Side-chain edits in an antibody Fv directed at a Marinobacter tetratricopeptide repeat protein

The site on this tetratricopeptide repeat protein, from an unclassified Marinobacter, posed a problem of mixed chemistry. Its largely helical surface set aliphatic and aromatic side chains among acids, bases and amides, so an antibody had to cover nonpolar patches without stranding the polar groups beside them. All structures and binding effects described here were computed, and they would need to be confirmed by experiment.

The target sequence was: MEAAAGDAEAQTDLALLFLDADKPDLGLHWLTLAADQGHPDAMHHLSKLYIQGSGTPQNDSLGLMWLAKAAALGHVIAGEQVTALTRFRKA

The starting Fv was: VH: QVQLQQWGAGLLKPSETLSLTCAVYGGSVSDDYWSWIRQPPGKGLEWIGEINHSEPPNYNPSLKSRVTISVDTSKNQFSLKLSSVTAADTAVYYCARSVRTKTVAGIDNWGQGTLVTVSS VL: DVVMTQSPLSLPVTPGEPASISCRSSQSLLNSAELDILDWYLQKPGQSPQLLIYLAFFRASGVPDRFSGSGSGTDFTLKISRVEAEDVGVYYCMQGLQLPLTFGQGTKVEIK

Predicted complex (target, then binder):
């Protein structure tokens, strides 16, 4: 109910329920809405869906873009992941 | 893009010391981790060890007593010595660049390989 | 040492068809940053190995989209959606979580 009203935390929680139910296309939908509102956890989860091609065709560029946005907003795990990936990409 | 060129003697007698050199182009040997990996003919890959200019080397425990990896920053090169070789050390030896951070390790560039044969 | 086990060890394929290679580790490769420290390499006939997939999922520079990696923890898969003739060679997985770095036995992919 709060997800439909635009609450980003609720949208993220709902998306995770859909992912747990093996419905990644619905998870992608709700994560996209929360990520567009600047929710860092939603951005991090959304990045994983794009990188894995879950609920969407695999898209490393979009996945990395969302990961970097989460890191810029202070998401700790996303920040560590960006650092690791930068070493491989610099090669 | 980093490029690696390797060389050294390809035929050894038992008990001799294997000595290979790897030159780094398009980067600095001081900036990264550098590895040696070997592959016996028709078989899989074995990591020998790695070195970073600023740190002690890391060696595979299976080879540690016989392995020395060194860096020569003035020539932008690193090297492998493997002492007391036997026929079991016959392999293609690769130098490589290692990606290393606190959280990851991997190998992203490989030299052309050098076959080292240890005669009986 | 972390033991890496690949299957199958030999994979004859028909061009245009999908292929799948499994890699299992004797312990979890997931680190504290929620990354699986698992890389895939391709060694084409007569060549050095080349990095194909890093951190279980990411394609190295120049690697075509038909290659994808999946899995987490101890079970990993490399897929080729449509095998091409230039994809023949030996595929290796490698773990980078702990020293010594260790490789799977290799999977030889060849055209039948």
């Amino acid at each position: 109910m709060e997800a439909a009203a635009g609450d980003a935390e609720a949208q993220t929680d709902l998306a995770l329920l859909f992912l747990d139910a093996d419905k990644p296309d619905l998870g992608l939908h709700w994560l996209t809405l929360a990520a567009d509102q600047g929710h860092p956890d939603a951005m991090h989860h959304l990045s994983k869906l794009y990188i894995q091609g879950s609920g969407t065709p695999q898209n490393d560029s979009l996945g990395l873009m969302w990961l970097a946005k989460a890191a810029a907003l202070g998401h700790v795990i996303a920040g560590e992941q960006v650092t690791a990936l930068t070493r491989f990409r610099k090669a | 893009q980093v490029q690696l060129q390797q060389w050294g003697a390809g035929l050894l007698k038992p008990s001799e010391t294997l000595s290979l050199t790897c030159a780094v182009y398009g980067g600095s040997v001081s900036d990264d981790y550098w590895s040696w990996i070997r592959q016996p003919p028709g078989k899989g890959l074995e990591w020998i060890g790695e070195i970073n200019h600023s740190e002690p080397p890391n060696y595979n425990p299976s080879l540690k007593s016989r392995v020395t990896i060194s860096v020569d920053t003035s020539k932008n090169q690193f090297s492998l010595k493997l002492s007391s070789v036997t026929a079991a050390d016959t392999a293609v030896y690769y130098c490589a660049r290692s990606v290393r951070t606190k959280t990851v390790a991997g190998i992203d560039n490989w030299g052309q390989g050098t076959l080292v044969t240890v005669s009986s | 040492d972390v033991v890496m086990t690949q299957s199958p060890l030999s994979l004859p394929v028909t061009p245009g068809e999908p292929a799948s290679i499994s890699c299992r580790s004797s312990q979890s490769l997931l680190n504290s940053a929620e990354l699986d420290i698992l890389d895939w390499y391709l060694q084409k006939p007569g060549q050095s190995p080349q990095l194909l997939i890093y951190l279980a999922f990411f394609r190295a520079s120049g690697v075509p989209d038909r290659f994808s990696g999946s899995g987490s923890g101890t079970d990993f898969t490399l897929k080729i959606s449509r095998v091409e003739a230039e994809d023949v060679g030996v595929y290796y997985c490698m773990q980078g979580l702990q020293l010594p770095l260790t490789f799977g036995q290799g999977t030889k992919v060849e055209i039948k």

Residues are numbered sequentially along each chain, not by an antibody scheme. Binder residues are labelled heavy-chain or light-chain, and all others belong to the target. In the starting model, heavy-chain CDR-H3 lay against A84, R87 and F88, and heavy-chain D32 formed a salt bridge with R87. Light-chain CDR-L1 met I77, E80 and Q81, while CDR-L2 stretched from L85 and F88 across to I51, Q52, Q58 and D60. Each mutant was built on the best design so far and compared with it.

When heavy-chain G106R was introduced into CDR-H3, binding was predicted to weaken sharply. The glycine had only grazed F88, and the mutant gave no reliable model of the complex, so the arginine's contacts could not be assessed. Glycine occupies little space and permits unusual backbone angles, and either property may have been needed here. The edit was discarded.

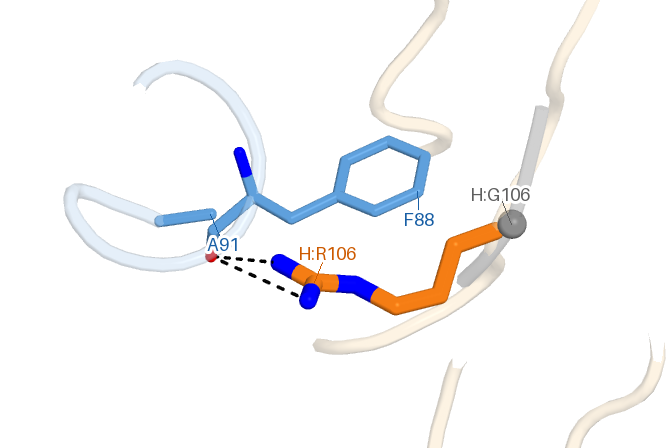
Heavy-chain G106R is shown with F88 and A91, the old side chain in gray, the new one in orange and target residues in blue. Here and below, any dashes link polar atoms that lie close in one sampled model; the text counts only contacts that most of the models share.

The binder bearing light-chain A33V, in CDR-L1, was predicted to outperform the starting design. Like alanine, valine packed against E80 and hydrogen-bonded to Q81 through its backbone. Next door, light-chain E34 gave up its backbone hydrogen bond to Q81 and gained a salt bridge with K48, while heavy-chain R97 lost its packing against A91. The branched side chain may have filled the space beside the helix more fully and settled the loop in a better position. This mutant became the best design so far.

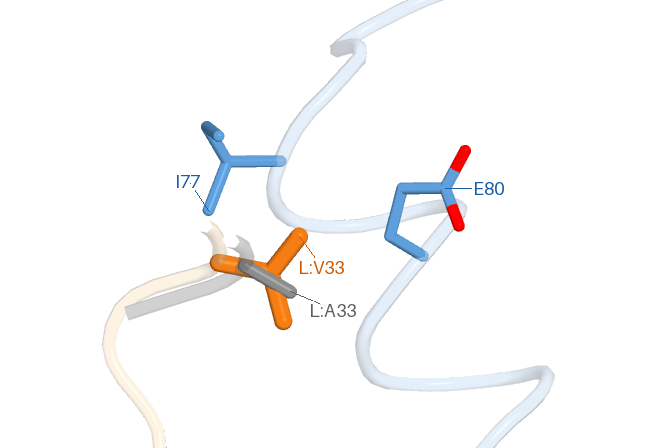
Light-chain A33V is shown with I77 and E80.

With heavy-chain K102Y and V104I and light-chain V33S in place, the target was predicted to be engaged less well than by the best design so far. In CDR-H3, neither residue at 102 made steady contact, and isoleucine at 104 packed against A84 and F88 as valine had. The light-chain serine kept the existing contacts and added a hydrogen bond to E80, but light-chain F57 lost a backbone hydrogen bond to Q58. An exposed hydrogen bond may be poor compensation for nonpolar bulk, although the three edits could not be judged separately. None was kept.

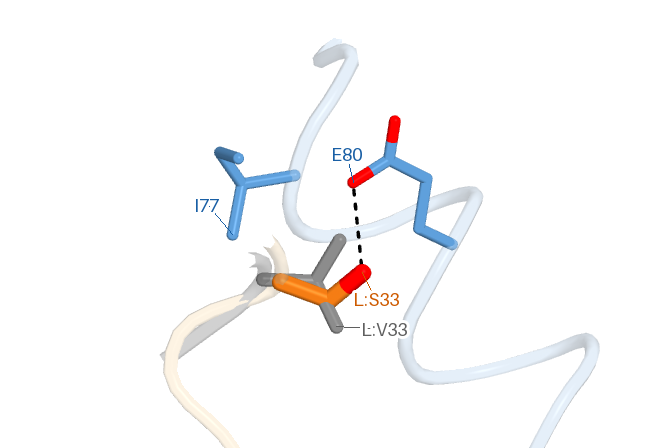
Light-chain V33S is shown with I77 and E80.

When heavy-chain D31T and V104T and light-chain F57L were introduced, binding was expected to weaken. Heavy-chain position 31, in CDR-H1, made no steady contact before or after. Threonine at heavy-chain 104, similar to valine in shape but more polar, only brushed A84 and F88. Leucine at light-chain 57, in CDR-L2, still reached I51 but lost the packing against Q52 and the backbone hydrogen bond to Q58. Either thinned patch could have outweighed the contacts gained elsewhere, and the set was dropped.

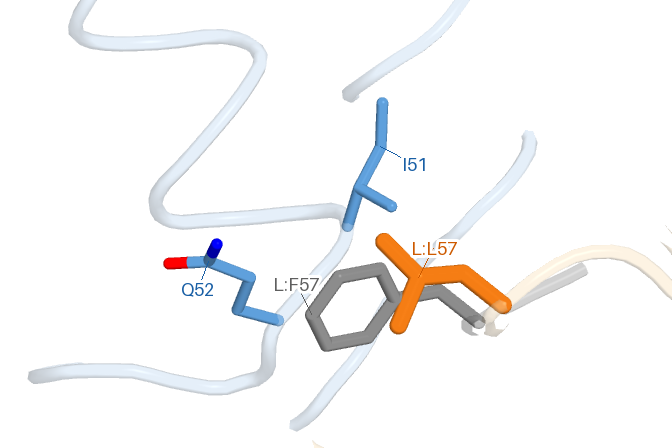
Light-chain F57L is shown with I51 and Q52.

The binder bearing heavy-chain R97Q, at the base of CDR-H3, was computed to perform like the best design so far. Arginine had hydrogen-bonded to the backbone of K90, whereas glutamine made no steady contact. That bond, at the target's presumably mobile C-terminal end, appeared to be worth little. The edit was not adopted at this point.

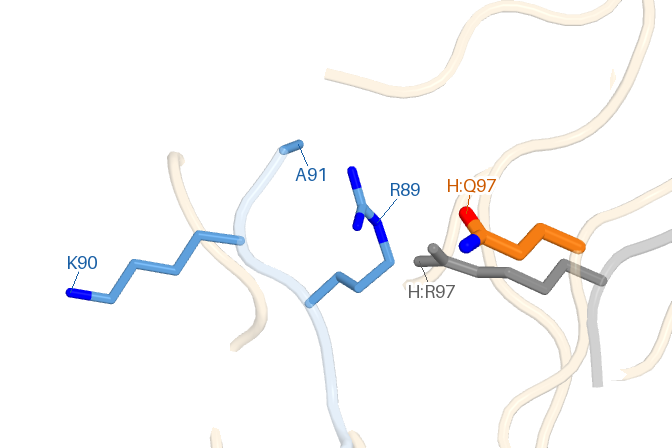
Heavy-chain R97Q is shown with R89, K90 and A91.

With light-chain E34N in place in CDR-L1, predicted engagement was far worse than for the best design so far. Asparagine still packed against I77, but this shorter, neutral residue could not preserve the salt bridge with K48. The changes spread: light-chain V33 lost its backbone hydrogen bond to Q81, and both heavy-chain V104 and light-chain L55 came away from F88, although new contacts formed, mainly with E80. The glutamate may therefore have helped to position the whole Fv, and it was retained.

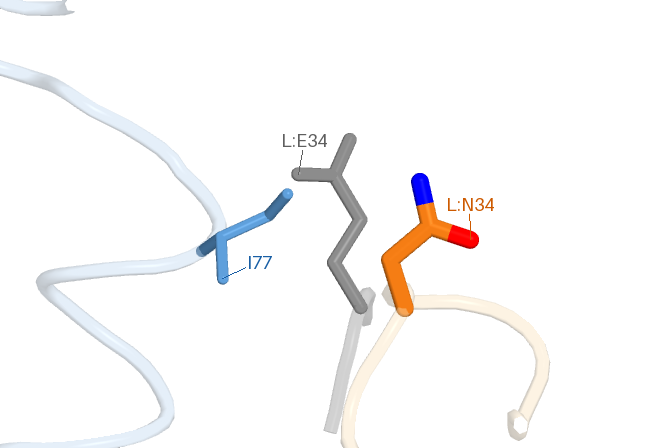
Light-chain E34N is shown with I77, with the old binder superimposed on the new pose.

When heavy-chain R97Y and V99D and light-chain R59K were introduced, binding was predicted to weaken greatly. Heavy-chain R97 had bonded to the K90 backbone, heavy-chain V99 had packed against R87 and F88, and light-chain R59, in CDR-L2, had paired with D60. No dependable bound arrangement emerged for the mutant. Placing a carboxylate against the F88 ring was a plausible cause, since a charge is costly to strip of water, but that edit was not tested alone. All three were set aside.

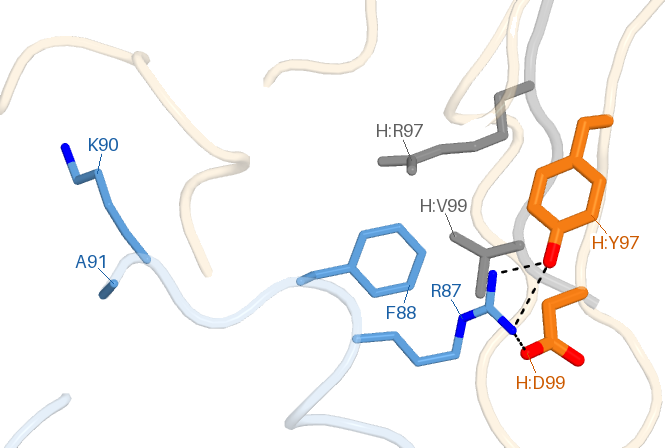
Heavy-chain V99D and R97Y are shown with R87, F88, K90 and A91.

The binder bearing light-chain L55Y, in CDR-L2, was predicted to underperform the best design so far. Leucine had packed against F88. Tyrosine did so too, and also reached A84 and L85 and hydrogen-bonded to the A84 backbone. However, heavy-chain V104 lost its packing against both A84 and F88. The larger ring seemed to gain its contacts by displacing the other chain from the same patch, so leucine stayed.

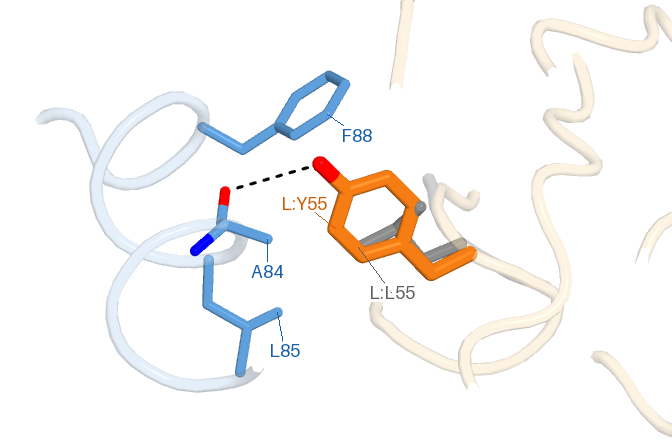
Light-chain L55Y is shown with A84, L85 and F88.

With heavy-chain T101I and light-chain S32T and D39E in place, modelled engagement was worse than for the best design so far. Isoleucine in CDR-H3 kept the threonine's packing against R87 and extended it to A84. In CDR-L1, position 32 lost its faint contact with I77, while the longer glutamate at 39 packed against F88, which aspartate had scarcely reached. These contacts did not readily explain the decline, and none of the edits was carried forward.

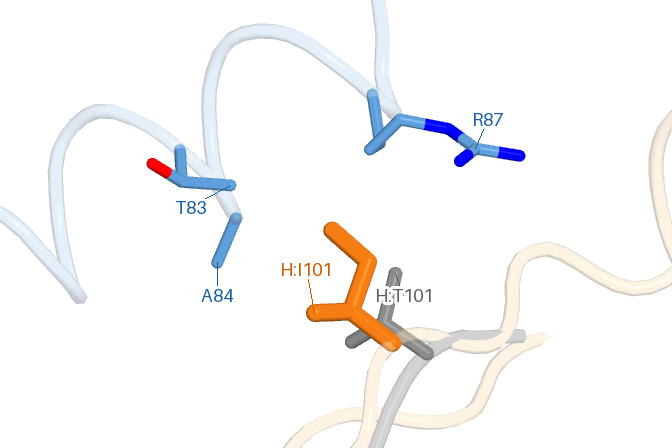
Heavy-chain T101I is shown with T83, A84 and R87.

When heavy-chain K102N was introduced into CDR-H3, binding was expected to stay about the same. Neither lysine nor asparagine held a steady contact with the target, which suggested that the positive charge contributed little in this background. The lysine was left in place.

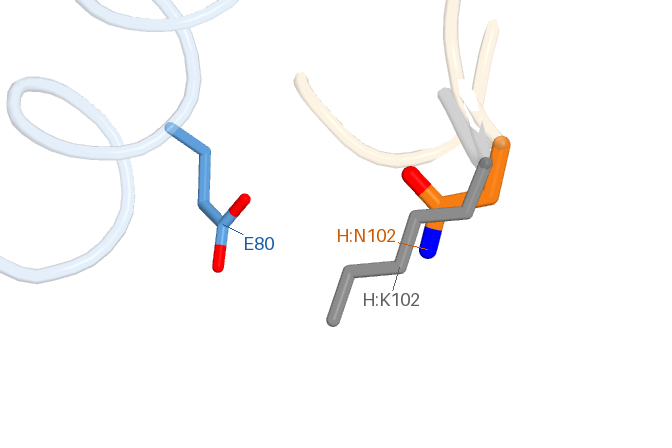
Heavy-chain K102N is shown with E80.

The binder bearing heavy-chain R97Q, R100K and G106P, all in CDR-H3, fell far below the best design so far in predicted binding. The original residues had respectively bonded to the K90 backbone, grazed R87 and grazed F88, and the mutant could not be placed on the target with confidence. Because R97Q had been neutral alone and R100K conserved the charge, suspicion fell on the proline, though this mutant did not isolate it. The combination was discarded.

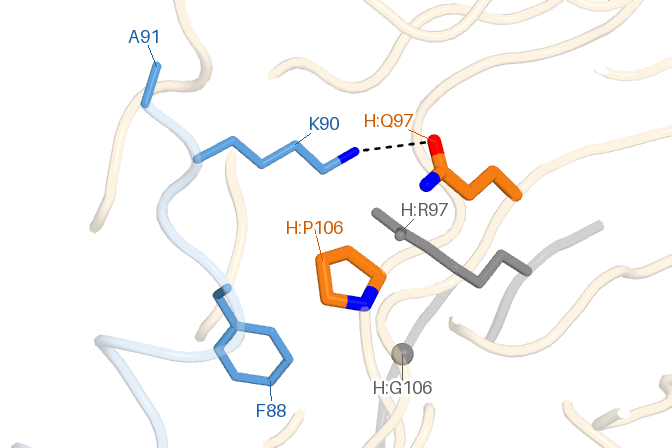
Heavy-chain R97Q and G106P are shown with F88, K90 and A91.

With heavy-chain R97Q and light-chain F57Y and F58S in place, the target was predicted to be engaged better than by the best design so far. The glutamine only skimmed K90. In CDR-L2, tyrosine preserved the aromatic packing against I51 and Q52, while serine traded the phenylalanine's contacts with I51, L64 and L85 for a hydrogen bond to D60. Light-chain R59 lost its salt bridge with D60, but light-chain V33 gained packing against I77, light-chain D39 against F88, and heavy-chain R100 a backbone hydrogen bond to R87. Given the earlier neutrality of R97Q, the gain probably came from one or both light-chain edits, perhaps by letting the Fv seat more closely. All three were carried forward in the new best design so far.

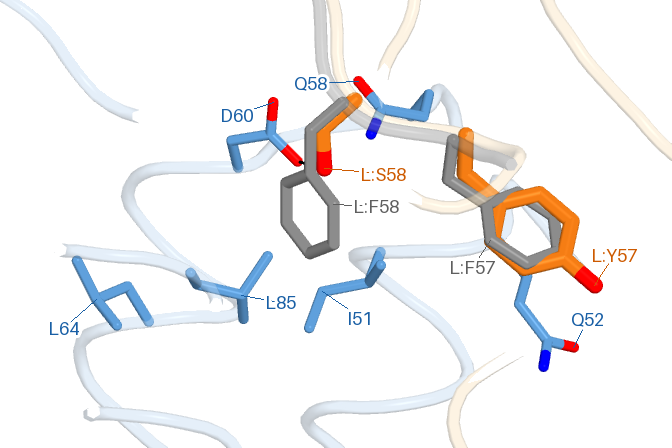
Light-chain F58S and F57Y are shown with I51, Q52, Q58, D60, L64 and L85.

When light-chain L55Q was introduced, binding was predicted to weaken markedly. In this background leucine had packed against A84, L85 and F88, and glutamine exchanged all of that for a hydrogen bond to the A84 backbone. Light-chain E34 also left I77, and light-chain S58 lost its bond to D60. With tyrosine too large and glutamine too polar, as it appeared, this position seemed to need a nonpolar side chain of moderate size. Leucine was kept.

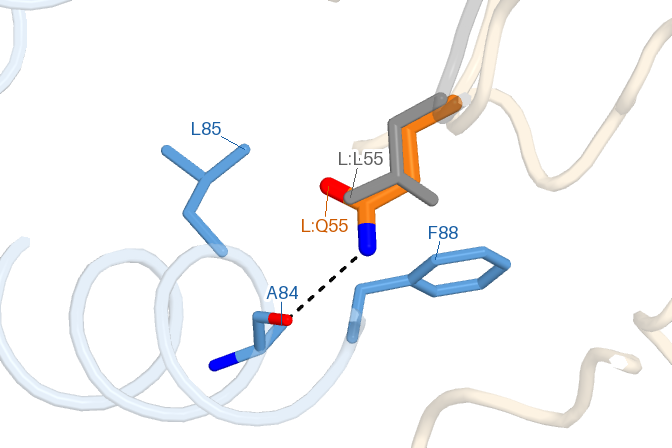
Light-chain L55Q is shown with A84, L85 and F88.

The binder bearing heavy-chain G106P alone was computed to underperform the best design so far by a wide margin. The glycine's marginal contact with F88 gave way to a complex that could not be modelled reliably. Proline was thus disruptive by itself, and it may well have accounted for the earlier triple mutant containing it. Since arginine had done likewise, a need for little bulk or for glycine's backbone freedom remained the likeliest reading, and the edit was dropped.

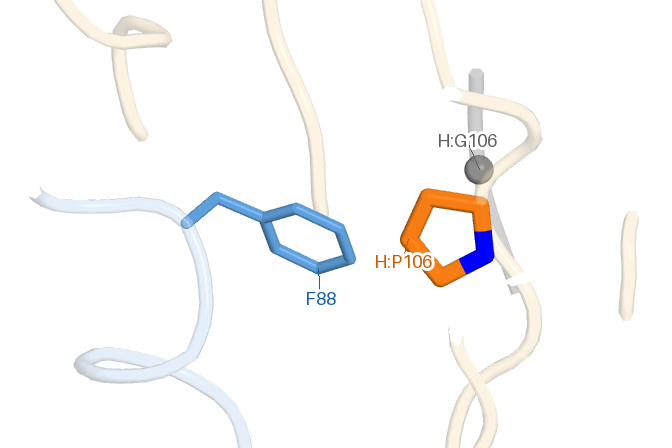
Heavy-chain G106P is shown with F88.

With heavy-chain D32Y in place in CDR-H1, predicted engagement was much worse than for the best design so far. Tyrosine packed against R87, but the aspartate's salt bridge was gone. Heavy-chain R100 also lost its backbone hydrogen bond to R87, and light-chain L55 its contact with A84. An aromatic ring can lie favorably against arginine, yet here it apparently could not replace a countercharge. The aspartate was retained.

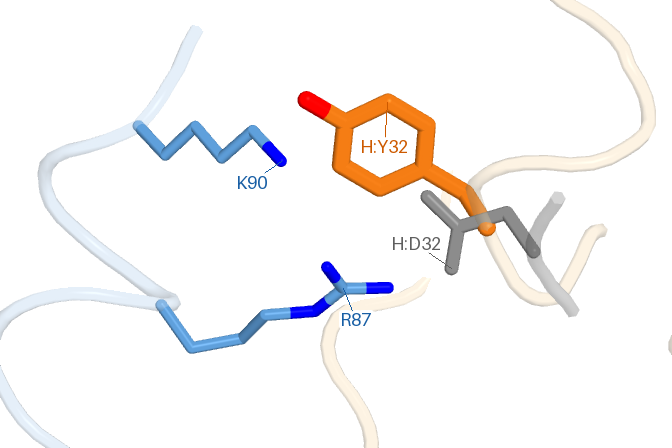
Heavy-chain D32Y is shown with R87 and K90.

When light-chain R59W was introduced into CDR-L2, binding was predicted to improve. The arginine, no longer paired with D60, had made only glancing contact with it and with Q58. Tryptophan packed against Q58 and hydrogen-bonded to D60 through its backbone, and light-chain Y54 gained packing against L85. Hydrogen bonds from light-chain S58 to D60 and heavy-chain R100 to R87 were lost. A broad, rigid ring probably covered this edge of the site better than a flexible, unpaired cation. The edit was kept.

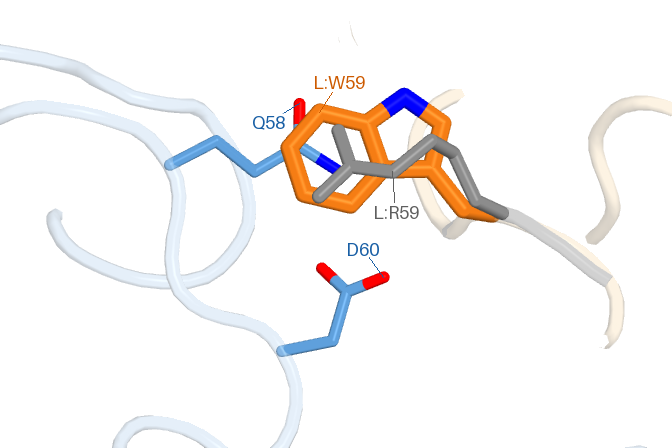
Light-chain R59W is shown with Q58 and D60.

That mutant was the best design overall, carrying heavy-chain R97Q and light-chain A33V, F57Y, F58S and R59W. Its predicted binding was far better than that of the starting Fv, and its interface was modelled with confidence.

Its sequence was: VH: QVQLQQWGAGLLKPSETLSLTCAVYGGSVSDDYWSWIRQPPGKGLEWIGEINHSEPPNYNPSLKSRVTISVDTSKNQFSLKLSSVTAADTAVYYCAQSVRTKTVAGIDNWGQGTLVTVSS VL: DVVMTQSPLSLPVTPGEPASISCRSSQSLLNSVELDILDWYLQKPGQSPQLLIYLAYSWASGVPDRFSGSGSGTDFTLKISRVEAEDVGVYYCMQGLQLPLTFGQGTKVEIK

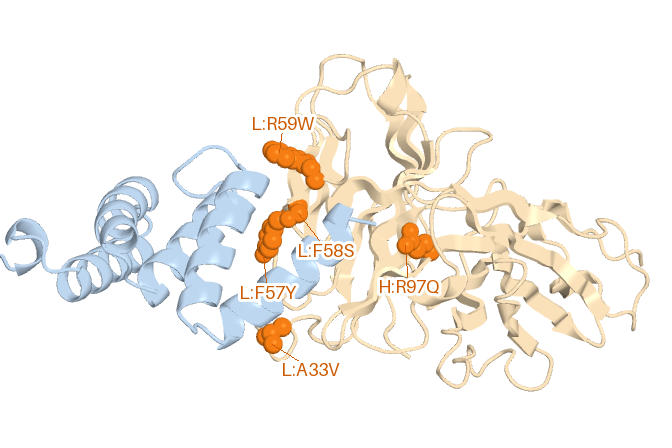
The whole final complex is shown with the target in pale blue, the binder in pale orange and the side chains that differ from the start as orange spheres.

Taken together, the predictions favored a nonpolar cluster around A84, L85 and F88, built from heavy-chain V99 and V104 and light-chain L51, Y54 and L55, with an acid at heavy-chain 32 to pair with R87. Beside I77 and E80 they favored valine at light-chain 33, its backbone bonded to Q81. Glutamate was preferred to asparagine at light-chain 34, although its salt bridge with K48 was not among the final contacts. Toward I51, Q52, Q58 and D60, the favored arrangement was aromatic residues at light-chain 57 and 59 flanking a small serine, of which only the tryptophan was tested alone. Heavy-chain 97 and 102 tolerated neutral amides, though heavy-chain K102 paired with E80 in the final model. The predictions argued against replacing heavy-chain G106, putting a bulky ring or a polar amide at light-chain 55, and giving up the charge opposite R87.